Q: The target is a eukaryotic CipC-like antibiotic response protein: MAWGWDESDEAHQKVYGQEKHEGKLSHELIAGAASFEAMKAWEDRQRKEGKSVKHSFAKEAISGIVGSQIDRLVETKGLDAMDAHKAKKHAEENAHEMYNEHYGRHGEEYDPSRYARHERFEGR

The starting design is a 63-residue minibinder: PPLTLAEQNRIDDERARRRFRAALERHGAEDVEEMLDVMLAVQRDIDREFRRALGLPTEEDEQ

What is the site like?

A: It is mostly helical, with hydrophobic target residues such as Phe57, Ile65 and Leu73 among charged ones such as Glu37, Arg45 and Arg72. The starting design has no reliable pose on it. All structures and binding outcomes here are computational estimates, not measurements.

Q: What do R15G, F20T and I46Y do in the first trial?

A: Predicted affinity is lower. The first two mutations lie in the binder's first helix, the third in its second. Neither design docks convincingly, so contacts cannot explain the difference. The parent sequence, meaning the best design so far, stays unchanged.

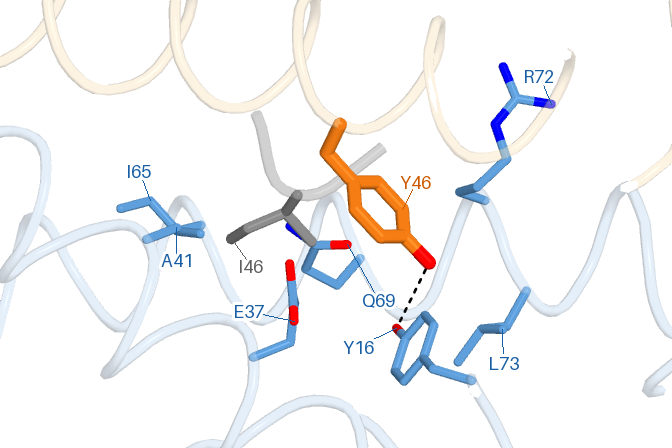
I46Y, with the old side chain gray, the new one orange, and target residues including Glu37, Ile65 and Gln69 blue. Each close-up shows one of several predicted models, with close polar atoms joined by dashes; the discussion ignores those that don't recur across predictions.

Q: What about A41F, in the second helix?

A: It gives a far better predicted binder and becomes the parent sequence. A defined pose appears, with binder Phe41 against target Arg45. The ring probably offers the long arginine side chain a surface that alanine cannot.

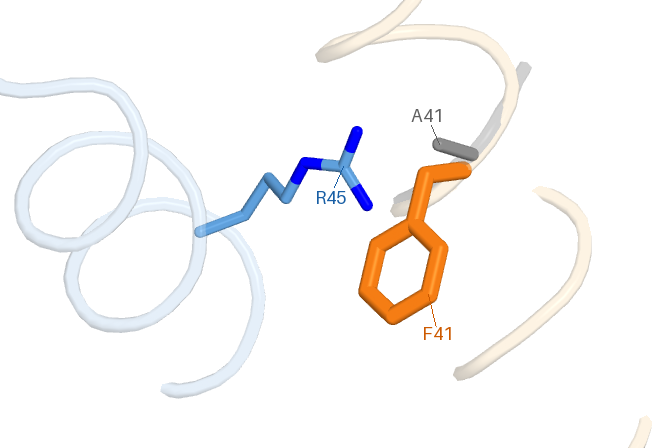
A41F beside target Arg45.

Q: And Q8D with M35H?

A: Predicted affinity is higher, and both are kept. In the second helix, binder His35 retains methionine's contact with target Val53 and adds Phe57. Binder Asp8, like the glutamine before it, only grazes target Arg72. The histidine may matter more, but neither mutation is tested alone.

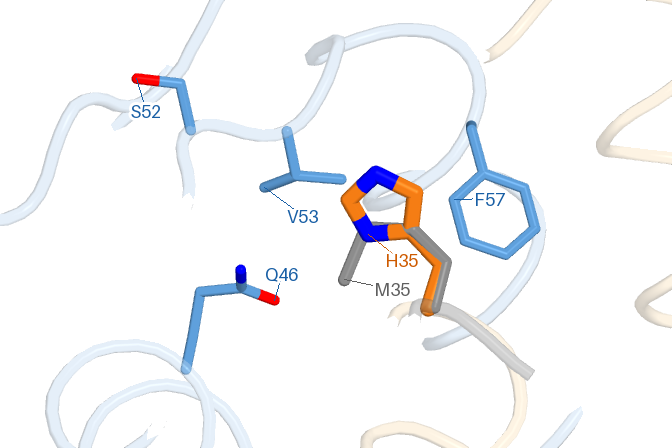
M35H with target Gln46, Ser52, Val53 and Phe57.

Q: How does L24G fare?

A: It is a far poorer predicted binder and is dropped. Binder Leu24 rests against target Phe57, which glycine hardly reaches. Glycine may also destabilize the first helix.

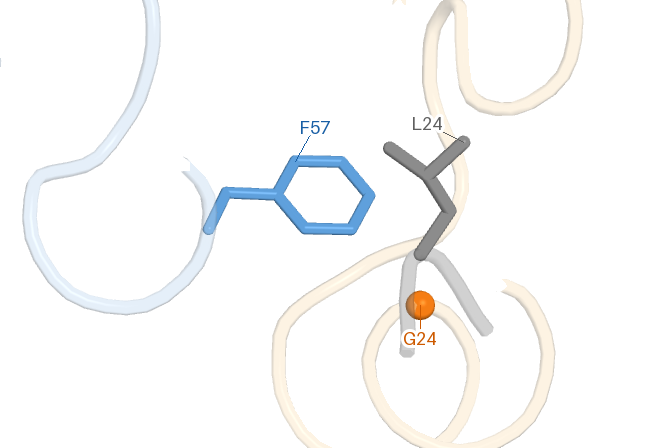
L24G beside target Phe57.

Q: What happens with R15T, F20I and A23L?

A: Predicted affinity is much lower, so the parent sequence stands. In its first helix, Arg15 has no steady partner, Phe20 meets target Phe57, Ala61 and Ile65, and Ala23 also touches Phe57. The variant has no dependable pose, perhaps because reshaping this hydrophobic patch spoils the fit.

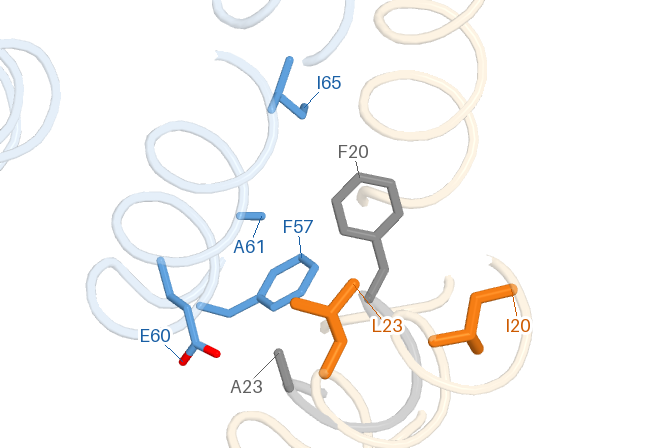
F20I and A23L, overlaid on the earlier pose, near target Phe57, Glu60, Ala61 and Ile65.

Q: And D47S, in the second helix?

A: This is a much poorer predicted binder and is discarded. Binder Asp47 forms a salt bridge with target Arg72, whereas with serine the docking becomes uncertain. Serine may be too small to hold that arginine.

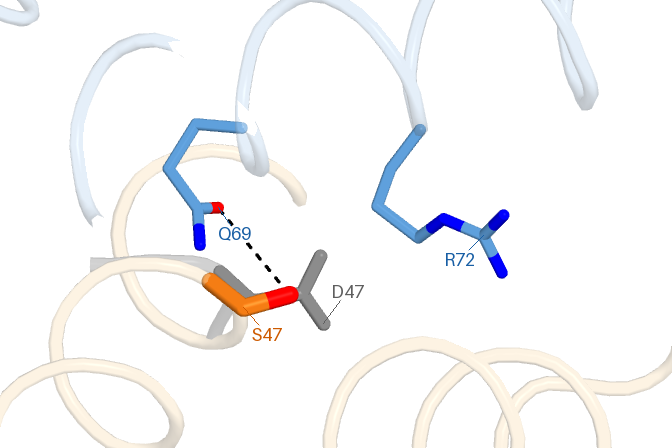
D47S near target Gln69 and Arg72.

Q: What comes of R26K, D47H and E49L?

A: They make a better predicted binder, and all three enter the parent sequence. Binder Lys26 preserves arginine's salt bridge to target Glu60. Binder His47 replaces the salt bridge to target Arg72 with a hydrogen bond and packing, while binder Asp8 now pairs with that arginine's charge.

Binder Leu49 lies against target Tyr16, Ala33 and Glu37, where glutamate makes only glancing contact. Adding hydrophobic surface while removing a negative charge near Glu37 plausibly helps, though the credit belongs to the set.

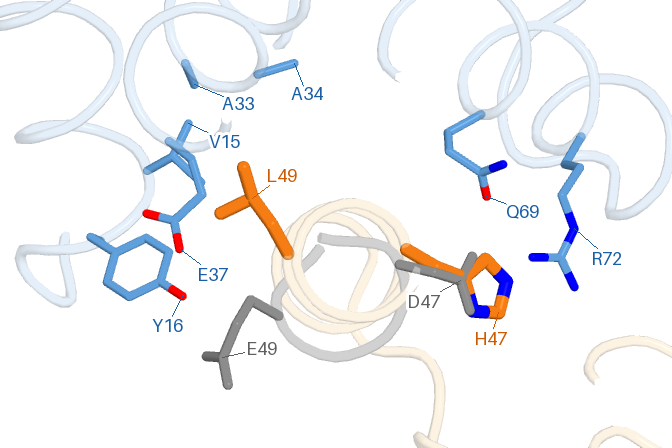
E49L and D47H with target residues including Tyr16, Ala33, Glu37 and Arg72.

Q: How about H27V with H35F?

A: Predicted affinity is far lower, and neither is kept. Binder His27, in the first helix, hydrogen-bonds to target Ser56 and Glu60, and binder His35 to the backbone of target Ser52. Valine and phenylalanine side chains cannot make those bonds, which may be why no clear pose emerges.

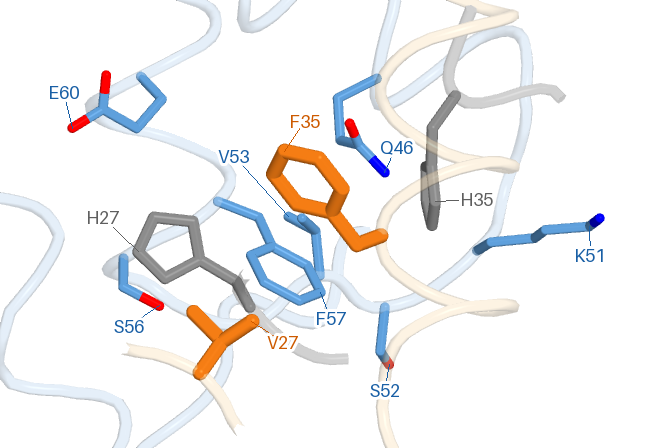
H27V and H35F near target Ser52, Val53, Ser56, Phe57 and Glu60.

Q: And H35M, Q43M and H47D?

A: The result is a far poorer predicted binder, so it is set aside. Binder Met35 touches target Gln46 and Val53 but loses histidine's contacts with Ser52 and Phe57. Binder Met43 meets target Ile65 and Gln69 as glutamine does, and binder Asp47 regains its salt bridge to target Arg72. Losing the histidines may hurt, but Q43M could also be responsible.

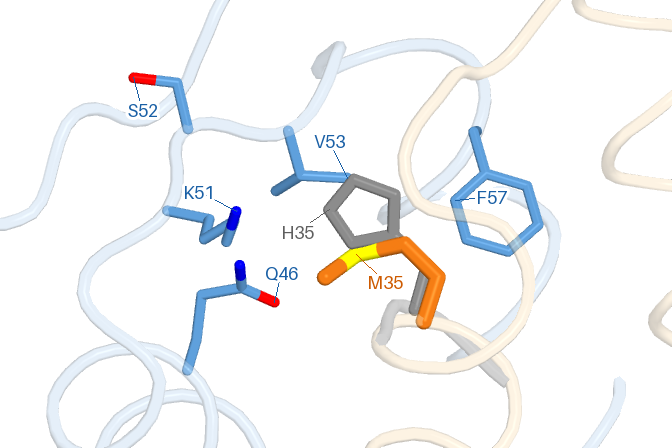
H35M with target residues including Gln46, Ser52, Val53 and Phe57.

Q: What do D12S, F41I and L49K do?

A: Predicted affinity is much lower, and the parent sequence remains. Binder Ser12 hydrogen-bonds to target Arg72 in place of aspartate's salt bridge, and binder Ile41 still touches target Arg45. Binder Lys49 only skims target Tyr16 and Glu37. Lost leucine packing is one possible cause, even though lysine's charge complements Glu37.

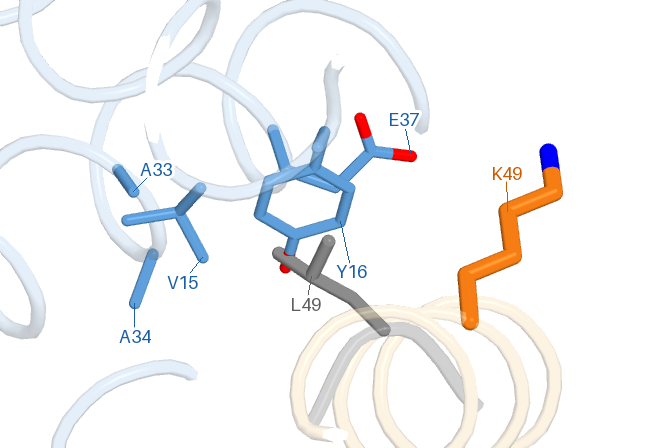
L49K near target Tyr16, Ala33 and Glu37.

Q: What about V38L, F41W and F50R?

A: They give a much poorer predicted binder and are rejected. In the parent sequence, Val38 and Phe41 both lean on target Arg45, while Phe50 sits among target Ile30, Ala34, Gln69, Ile70 and Leu73. The variant cannot be placed reliably. A charge in that largely hydrophobic pocket, or crowding around Arg45, could explain it.

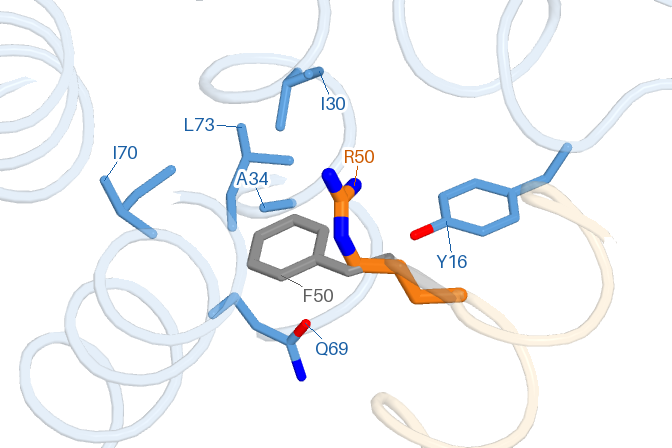
F50R among target residues including Ile30, Ala34, Ile70 and Leu73.

Q: And D12Q, in the first helix?

A: Predicted affinity is about the same, and the parent sequence keeps Asp12. Glutamine still lies against target Arg72 but loses the salt bridge to it and the hydrogen bond to target Gln69. Those bonds appear dispensable, although a renewed contact between binder Phe20 and target Phe57 may compensate.

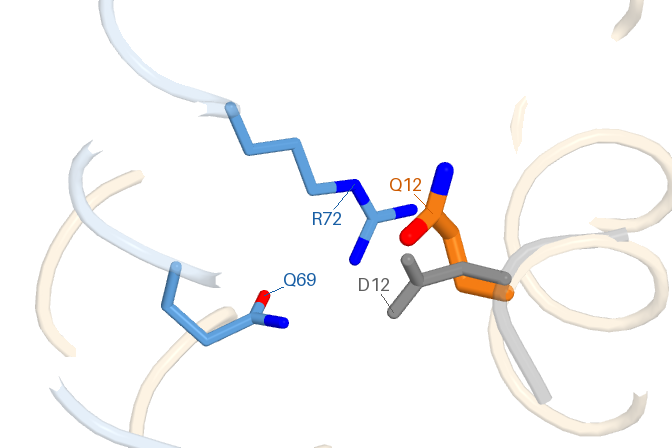
D12Q beside target Gln69 and Arg72.

Q: How does Q43S turn out?

A: It is a far poorer predicted binder and is not retained. Binder Gln43, midway along the second helix, fits against target Ile65 and Gln69. With serine the pose is unresolved, suggesting that this position needs a longer side chain.

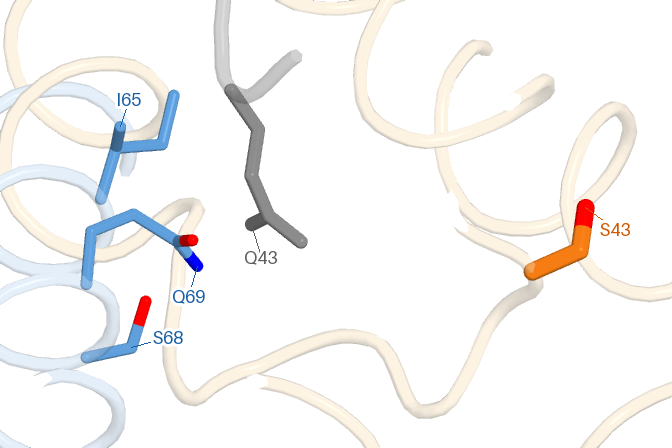
Q43S, overlaid on the earlier pose, near target Ile65, Ser68 and Gln69.

Q: And F41I with R51M?

A: Predicted affinity is far lower, so both are dropped. Binder Phe41 covers target Arg45, whereas binder Arg51 only brushes target Thr76. The variant lacks a trustworthy pose. Losing the ring is the likelier cause, given the A41F trial, but the two effects are not separated.

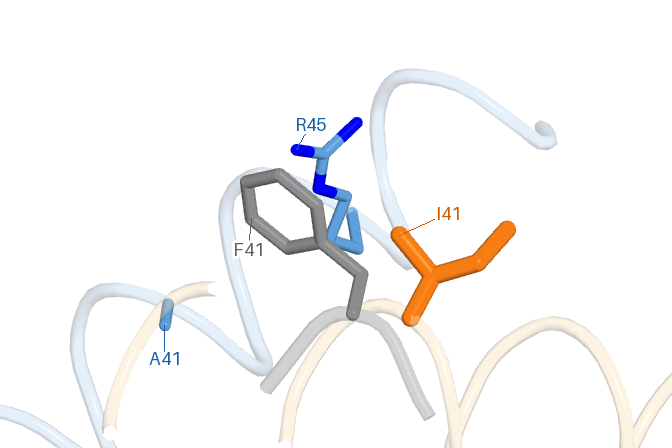
F41I beside target Ala41 and Arg45.

Q: What does F50D do?

A: It makes a much poorer predicted binder, and the parent sequence keeps Phe50. The pose shifts, and aspartate bonds to target Tyr16 and Arg72 instead of filling the hydrophobic pocket. These polar contacts apparently cannot replace a buried ring.

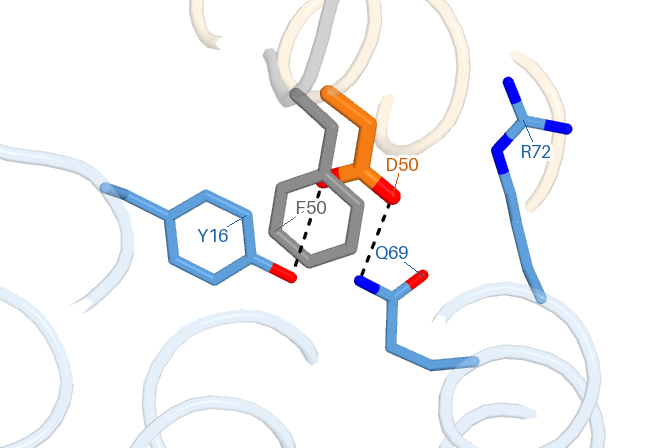
F50D, with the old binder overlaid on the new pose, near target Tyr16, Gln69 and Arg72.

Q: What about D12W with Q43L?

A: Predicted affinity is much lower, and neither carries forward. Binder Trp12 spreads over target Asp71, Arg72 and Glu75 without aspartate's polar bonds, while binder Leu43 still meets target Ile65 and Gln69. Farther away, binder His35 loses its bond to target Ser52. The contacts do not clearly explain so large a loss.

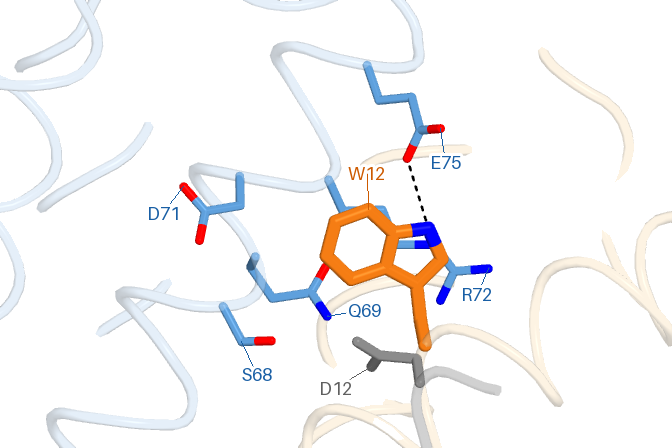
D12W with target residues including Asp71, Arg72 and Glu75.

Q: And R19N, in the first helix?

A: It is a far poorer predicted binder and is discarded. Binder Arg19 hydrogen-bonds to target Ser68, while asparagine finds no lasting partner, probably because it is too short. Binder Asn9 also loses its bond to target Arg72.

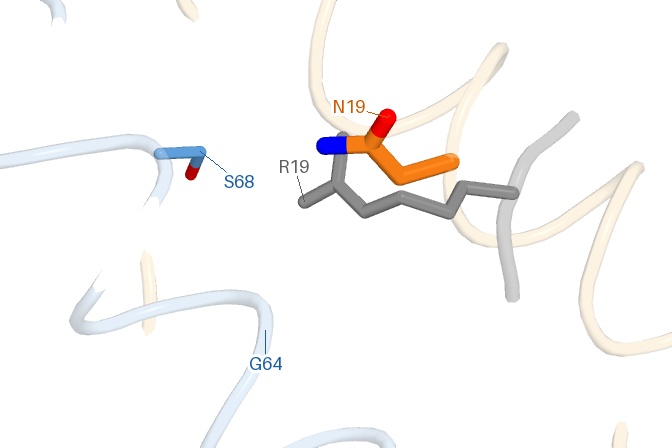
R19N near target Gly64 and Ser68.

Q: Which design is best overall?

A: The one carrying Q8D, R26K, M35H, A41F, D47H and E49L. It is a far better predicted binder than the start, with a confidently modelled interface. Its sequence is: PPLTLAEDNRIDDERARRRFRAALEKHGAEDVEEHLDVMLFVQRDIHRLFRRALGLPTEEDEQ

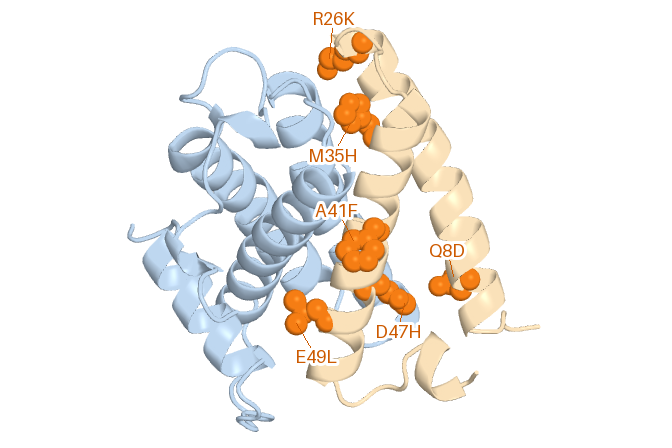
The final complex, with the target pale blue, the binder pale orange, and side chains that differ from the start as orange spheres.

Q: What does this target want from a binder?

A: The predictions favor two helices with a largely hydrophobic face. Single mutations give the clearest evidence, supporting aromatic rings at binder positions 41, against target Arg45, and 50, in the pocket around target Ile30 and Leu73. They also support binder Leu24 against target Phe57, and long polar side chains at binder Arg19 and Gln43, reaching target Ser68 and Gln69 respectively. Binder Met39, Val42 and Ile46 pack around target Ile65, though none is tested alone.

Combined mutations suggest histidines at binder positions 27 and 35 for hydrogen bonding and packing, and leucine at 49. Position 47 can engage target Arg72 with histidine or aspartate, and position 12 tolerates glutamine. The predictions argue against shrinking binder residues 19, 24, 43 or 47 to small side chains, removing the ring at 41, or putting a charge at 50.